# Side-chain changes in a minibinder for a Pasteurellaceae ATP-binding protein

The target was an ATP-binding protein from Pasteurellaceae, possibly a single domain of it: MFESTTNIFDKTNIDSAINYILQSDEYQFCVTGAHGIGKSYLLKQLKQIDDSSILIDVDLSNESWSSDIKKAIRDITTGQQNAHYLLLDLSMNPFYSDGIYEKYIYPFAKMCKKLGCKLVITLYPSELNLGQPKVSSVFDIINLSKIEDTQEVQDISLIL

The starting design was an 87-residue minibinder: MRRLRDEERRAYFELLKRLYRKRSKEYKRVKRRFRNSGDSDDLLKELDRAFDGFFEAFKQYFEFVEEYGDKDDLEELLDEFLDVLFP

Co-folded model of the target and the binder:
């Protein structure tokens, strides 16, 4: 069996994205990139680094797709969990034009911010323009395919 | 000294309850009318405002129930709130 079927990530880009999220004052992040670029892996790594965080795999085809989200909100609201990040992996779903973003994702993002909990979601690049208000106007966009560019050239730690 | 007398506390509790129920009904109504992102900008704004009003009323009512209610009241409120938010 060839190892070429194994998921191969550029770990430098993922580590840079994680460090950016951890150091940022922003509350809402959208990690984007092509299939297999490491969006889900990034969320798992962030969960390992910050164990208080809650990682939720969302399957919109499941009738009970919201149950983990409801549990997270209950735990945070009652003080049973003090989560720094809610990590919402949406990358296994098409982003529907049937109002899912406007009815559920955007209100959830607003609620997380008001609760003092940071939110990281995962979307494909084609999904960034399918909702209102635009994802880029609500979330700080982290494009894994572009972090390698020279325009992200100076890590402050490299200069120090 | 308590923050509120017992009579004032009960009146305020009923006010918060009525406001929450009103905002919950308004949000549910607007959400049912909203079909998809192709709906009018006015309906999108109404949905956003209805959510904000609903969540604000929930926070105020939840804080009061947390301080003065019991655990069963709090759990019931959370169940209702979450059922309004998510299917």
């Amino acid at each position: 069996m060839f190892e070429s079927t194994t998921n191969i990530f550029d770990k430098t880009n993922i580590d840079s994205a994680i460090n950016y999220i951890l150091q940022s004052d922003e509350y809402q992040f959208c990690v984007t990139g092509a299939h297999g670029i490491g969006k889900s892996y990034l969320l798992k790594q962030l969960k390992q680094i910050d164990d208080s965080s809650i990682l939720i795999d969302v399957d919109l085809s499941n009738e009970s797709w919201s149950s983990d989200i409801k549990k997270a909100i209950r735990d945070i609201t009652t003080g049973q969990q003090n989560a720094h990040y809610l990590l919402l992996d949406l990358s296994m779903n098409p982003f529907y034009s049937d109002g899912i973003y406007e009815k559920y994702i955007y209100p959830f993002a607003k609620m997380c911010k008001k609760l003092g909990c940071k939110l990281v979601i995962t979307l494909y690049p084609s999904e960034l323009n399918l909702g209102q208000p635009k994802v880029s106007s609500v979330f700080d966009i982290i494009n894994l395919s572009k972090i390698e560019d020279t325009q992200e050239v100076q890590d402050i730690s490299l200069i120090l | 000294m308590r923050r509120l007398r017992d009579e004032e506390r009960r009146a305020y509790f009923e006010l918060l309850k009525r406001l929450y129920r009103k905002r919950s009904k308004e949000y549910k109504r607007v959400k049912r009318r909203f079909r998809n992102s192709g709906d009018s900008d006015d309906l999108l704004k109404e949905l956003d405002r209805a959510f904000d009003g609903f969540f604000e009323a929930f926070k105020q009512y939840f804080e009061f129930v947390e301080e003065y209610g019991d655990k069963d009241d709090l759990e019931e409120l959370l169940d209702e709130f979450l059922d309004v938010l998510f299917p």

The binder's three helices faced a largely helical site, where the target's nonpolar I73, P107, F108 and M111 lay among the basic K70, R74, K110 and K114. All outcomes here are computational predictions, estimated from modeled structures and not measured in any experiment. Each variant was made from, and compared with, the best design so far, called the parent.

## F55L, F81H and L85M

In the binder's second helix, F55 rested against target M111, K114 and L115, while F81 and L85 in the third also met M111. The variant was strongly disfavored by the calculation, and no reliable complex emerged. Losing a ring and adding a polar histidine may have disrupted the nonpolar cover over M111, although no single change could be blamed.

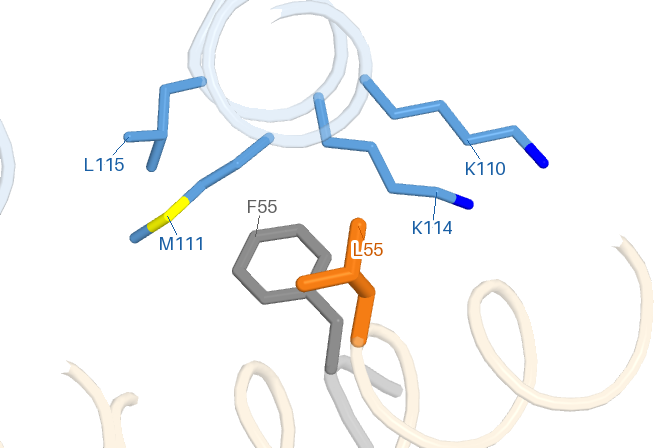
F55L near target K110, M111, K114 and L115, with the old side chain gray, the new one orange and target residues blue. In every panel, a dashed line is a polar contact in that particular model; the text goes by what most predictions agree on, which may be fewer bonds.

## E66Q

Binder E66, in the second helix, had no persistent target contact. Its neutral counterpart was predicted to bind better, and this variant became the parent. Q66 only grazed target T78, but the binder shifted, and its F34 left target E102 for Q132 and P133, gaining a backbone hydrogen bond to Q132. The benefit may have come from this repositioning, since the local contact explained little.

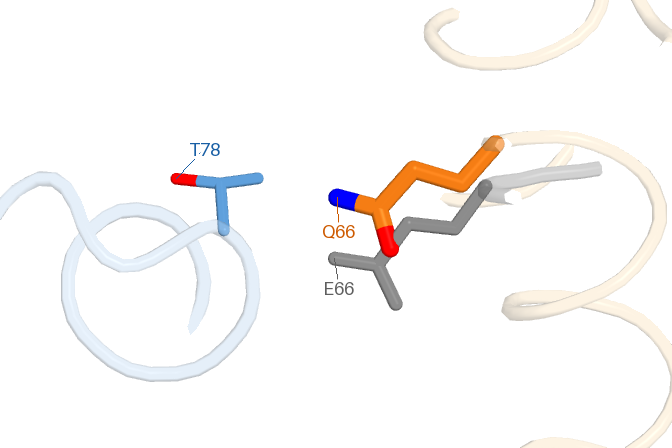
E66Q beside target T78.

## F55R, L78F and D79L

Binder F55 lay against target M111 and K114. In the third helix, L78 leaned on target R74 and D79 formed a salt bridge with it. Together, the changes were expected to reduce affinity greatly, leaving no dependable binding arrangement. Plausibly, arginine was repelled near K114, while leucine could not replace the acid's charge pairing.

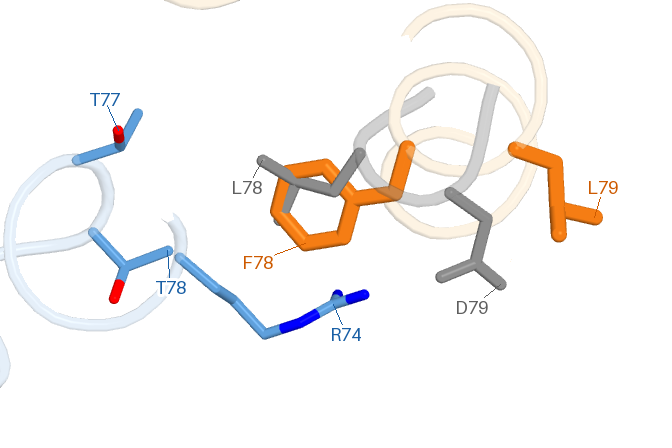
L78F and D79L, overlaid on the parent's pose, with target R74, T77 and T78.

## F62V

The ring of binder F62, in the second helix, covered target T77 and T78. With valine there, the design was predicted to bind much worse. V62 kept no lasting contact, and the distant hydrogen bond from binder D48 to target Y106 also disappeared. Valine was probably too short to reach the threonines and steady this edge of the interface.

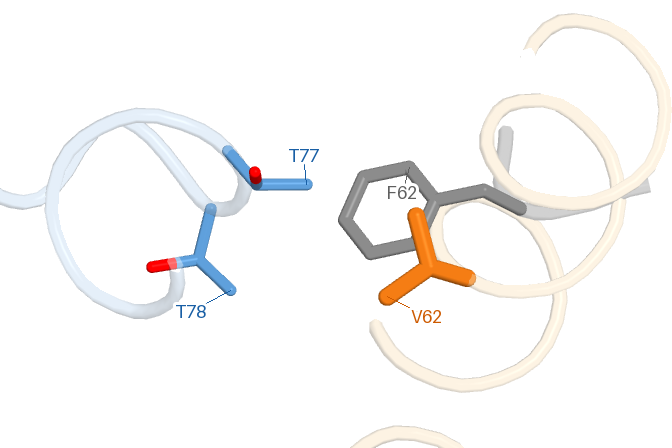
F62V opposite target T77 and T78.

## D48M, E75L and L78M

Binder D48, in the second helix, hydrogen-bonded to target Y106 and paired with K110. In the third, E75 formed a salt bridge with target R74, which L78 also touched. The calculation heavily disfavored this combination. M78 reached target T77, but M48 and L75 found no stable partners, and the binder shifted. Removing acids from a basic surface was the likely cost.

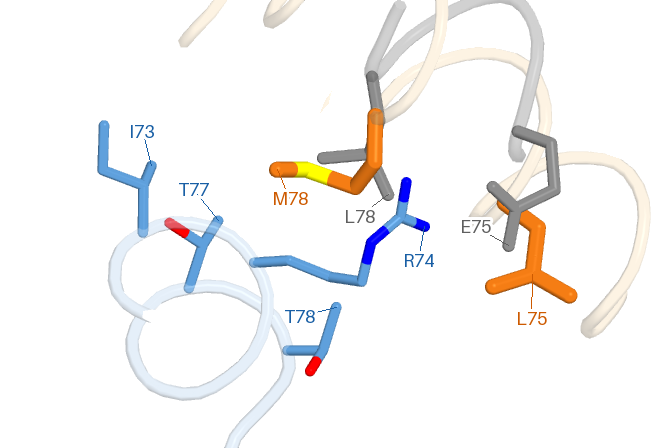
L78M and E75L near target I73, R74, T77 and T78.

## F86L

Near the end of the third helix, binder F86 nestled among target I69, K70, I73, Y104, P107 and F108. Leucine was expected to reduce affinity. It retained only I69 and K70, and the binder moved. The smaller side chain apparently could not fill this mostly nonpolar pocket or reach its aromatic residues.

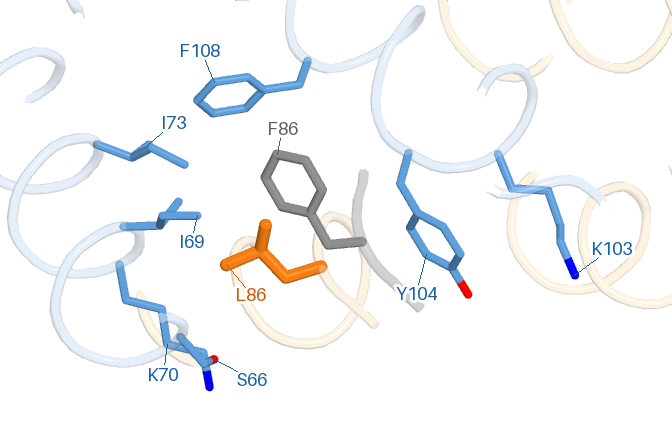
F86L among target I69, K70, I73, Y104 and F108.

## L78M

Binder L78, which lay against target R74, was now changed alone. Predicted binding was essentially unchanged, and the parent was kept. Methionine extended to target T77 and T78 as well as R74, so added contact did not guarantee a gain. This tolerance suggested that the earlier D48M, E75L and L78M variant had suffered from losing one or both acids.

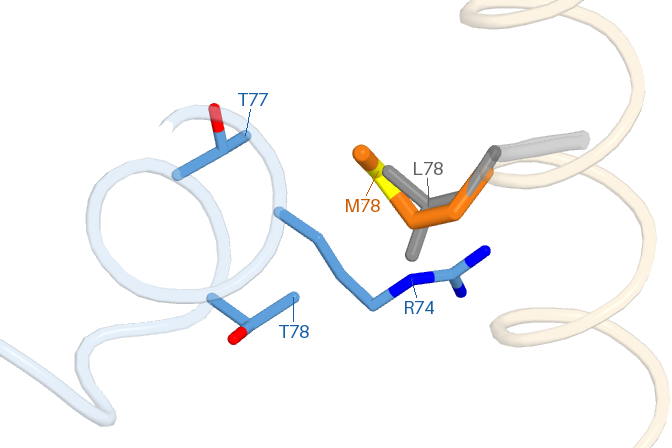
L78M with target R74, T77 and T78.

## F55N, Q66M and E75S

In the parent, F55 contacted target M111 and K114, Q66 brushed target T78, and E75 paired with target R74. This variant was predicted to bind far worse and yielded no trustworthy complex. Small polar residues had replaced both a ring and a salt-bridging acid, and either loss could have contributed.

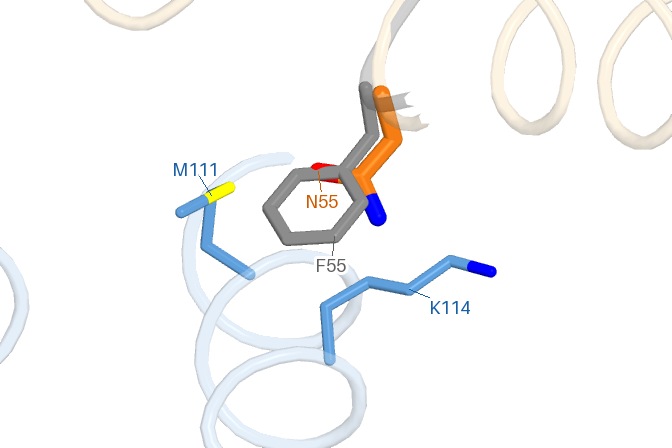
F55N, overlaid on the parent's pose, near target M111 and K114.

## F51T

Binder F51, in the second helix, spanned target K110, M111 and K114. Threonine was sharply disfavored by the calculation. It made only glancing contact with K110, and the binder shifted, taking its F34 away from target Q132 and P133. A broad ring can cover both methionine and the hydrocarbon stems of lysines, which a short polar side chain probably could not.

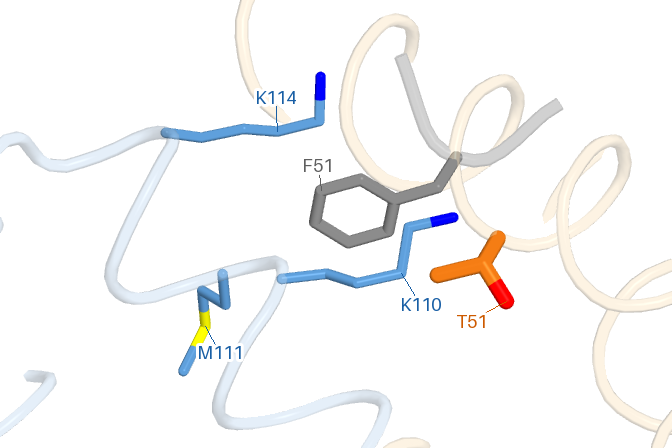
F51T facing target K110, M111 and K114.

## D39G, F55Y and P87A

Binder D39, in the loop before the second helix, touched target Q132. F55 met target M111 and K114, and the terminal P87 skimmed target Y104. These changes were expected to enhance affinity, and all were carried into the new parent. G39 made a backbone hydrogen bond to Q132, Y55 preserved the ring's contacts, and A87 had no consistent partner. Binder L44 and L85 also gained contact with target Y106 and P107, respectively, though F34 lost its hydrogen bond. Glycine's flexibility may have helped the loop settle, but its contribution was not isolated.

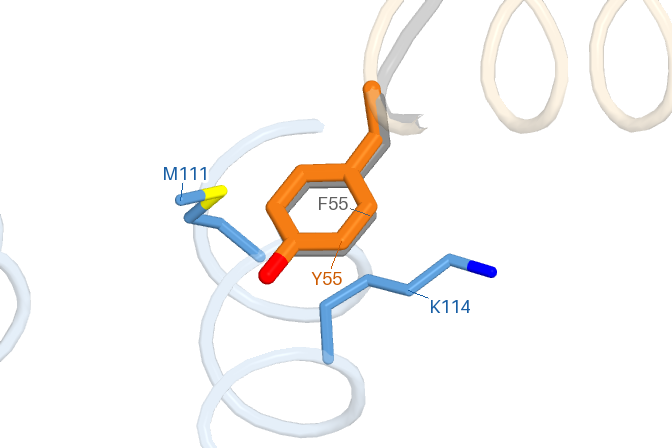
F55Y against target M111 and K114.

## D48N, F51K and L78V

Binder D48 engaged target Y106 and K110, F51 covered target K110, M111 and K114, and L78 adjoined target R74. Much worse binding was predicted, with no well-defined complex. Neutralizing the acid and placing lysine between target lysines probably turned attraction into repulsion, and the shorter valine may have added to the loss.

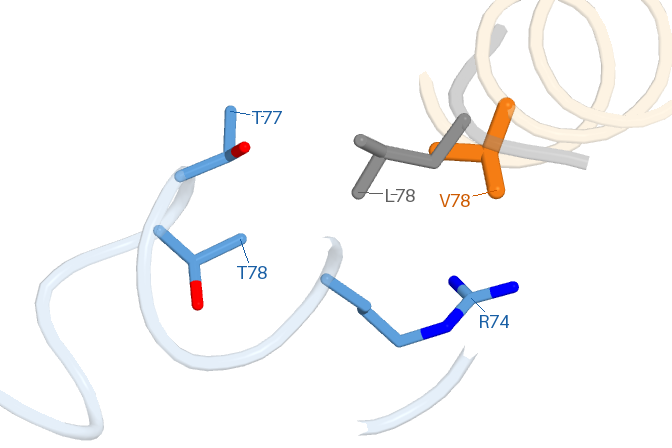
L78V, overlaid on the parent's pose, with target R74, T77 and T78.

## R35E, D48Y and F51Y

Binder R35, in the first helix, lightly touched target E102 and K103. D48 held target Y106 and K110, and F51 lay across K110, M111 and K114. The calculation strongly disfavored the variant. E35 gained a salt bridge with target K103, and Y48 and Y51 hydrogen-bonded to the target backbone at Q132 and P107, respectively. These bonds apparently could not offset losses that included the K110 salt bridge and the ring's contact with M111 and K114.

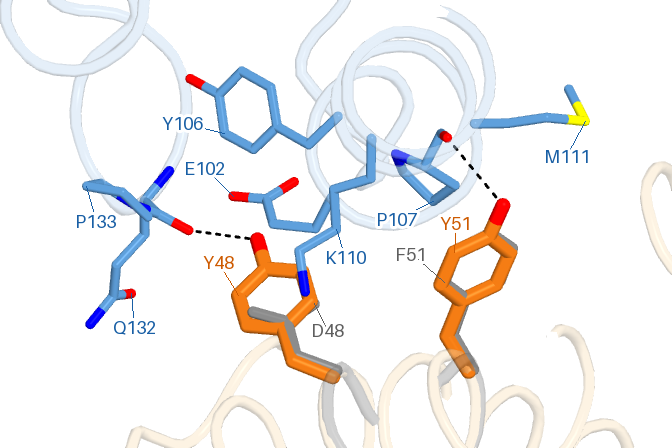
F51Y and D48Y, with the parent overlaid on the new pose, near target Y106, P107, K110, M111 and Q132.

## K31H, L44I and L78M

Binder K31, in the first helix, had no regular partner. L44, in the second, touched target Y106 and P133, and L78 met target R74. Expected affinity stayed about the same, so the parent remained. H31 reached target K103 and P107 and hydrogen-bonded to the E102 backbone, while M78 again added T77 and T78. However, I44 lost Y106, and binder G38 lost a backbone hydrogen bond to target Q132. Gains and losses may have canceled.

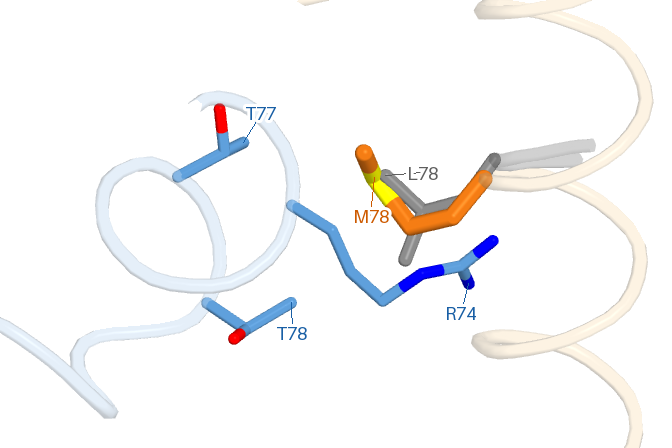
L78M beside target R74, T77 and T78.

## F51L

Binder F51 still bridged target K110, M111 and K114. The leucine variant was predicted to bind worse. L51 kept both lysines but lost M111, suggesting that nonpolar character was not enough without the ring's breadth.

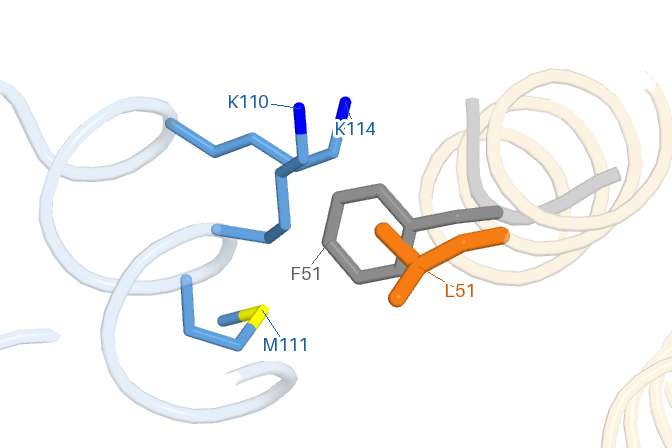
F51L near target K110, M111 and K114.

## L44V, E75K and L78A

Binder L44 contacted target Y106 and P133, while E75 and L78 both engaged target R74. A large reduction in affinity was expected. V44 and K75 had no sustained contacts, and A78 scarcely reached R74. Shortening the leucines probably loosened both ends of the interface, and the charge reversal removed a salt bridge.

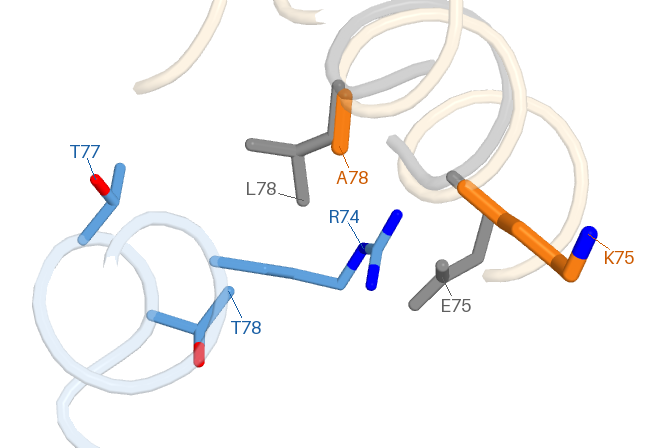
L78A and E75K near target R74, T77 and T78.

## D48E, Y55G and F86Y

Binder D48 bonded to target Y106 and K110, Y55 covered target M111 and K114, and F86 occupied the pocket by target I73 and F108. This set was strongly disfavored by the calculation, and no credible complex formed. Glycine removed a ring and tends to destabilize helices, though the longer acid or a hydroxyl in the pocket could also have been responsible.

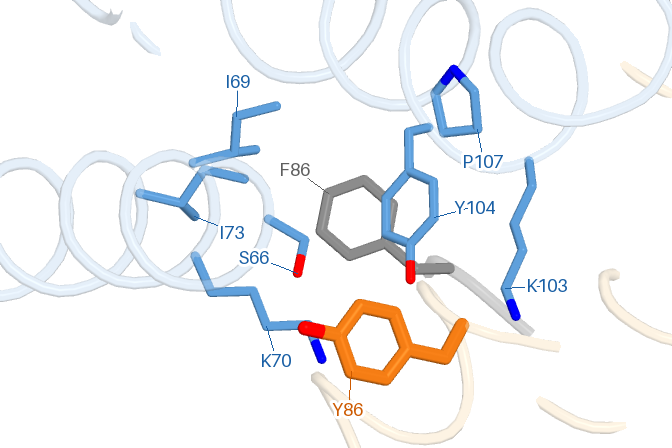
F86Y, overlaid on the parent's pose, among target I69, K70, I73, Y104 and P107.

## The final design

The best design carried D39G, F55Y, E66Q and P87A. It was predicted to bind far better than the starting design, with a confidently modeled interface.

Its sequence was: MRRLRDEERRAYFELLKRLYRKRSKEYKRVKRRFRNSGGSDDLLKELDRAFDGFYEAFKQYFEFVQEYGDKDDLEELLDEFLDVLFA

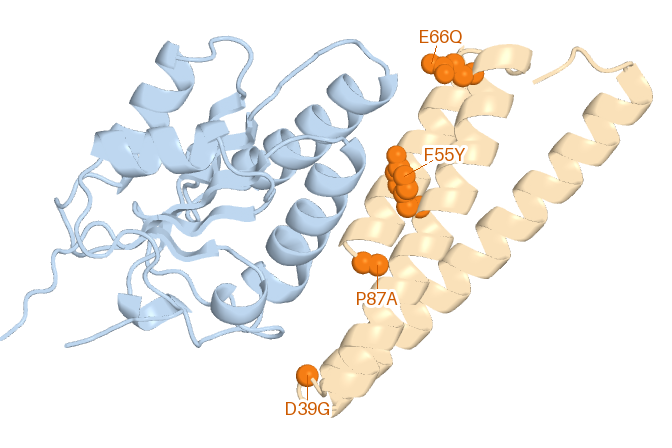
The final complex, with the target pale blue, the binder pale orange and side chains that differ from the start as orange spheres.

## What the predictions favor

The predictions favored large aromatic side chains at binder positions 51, 62 and 86, covering target M111 and its neighboring lysines, T77 and T78, and the I73–F108 pocket, respectively. Smaller replacements tested alone were disfavored at each. Position 55 accommodated phenylalanine or tyrosine, and position 78 leucine or methionine.

Around this core, the favored designs kept acids at binder positions 48, 75 and 79, facing target K110 and R74, although these were changed only in combinations. The best also had neutral glutamine at 66 and a glycine loop bonding to target Q132. The calculations argued against shrinking the rings, removing those acids or introducing positive charge opposite the target's lysines and arginine.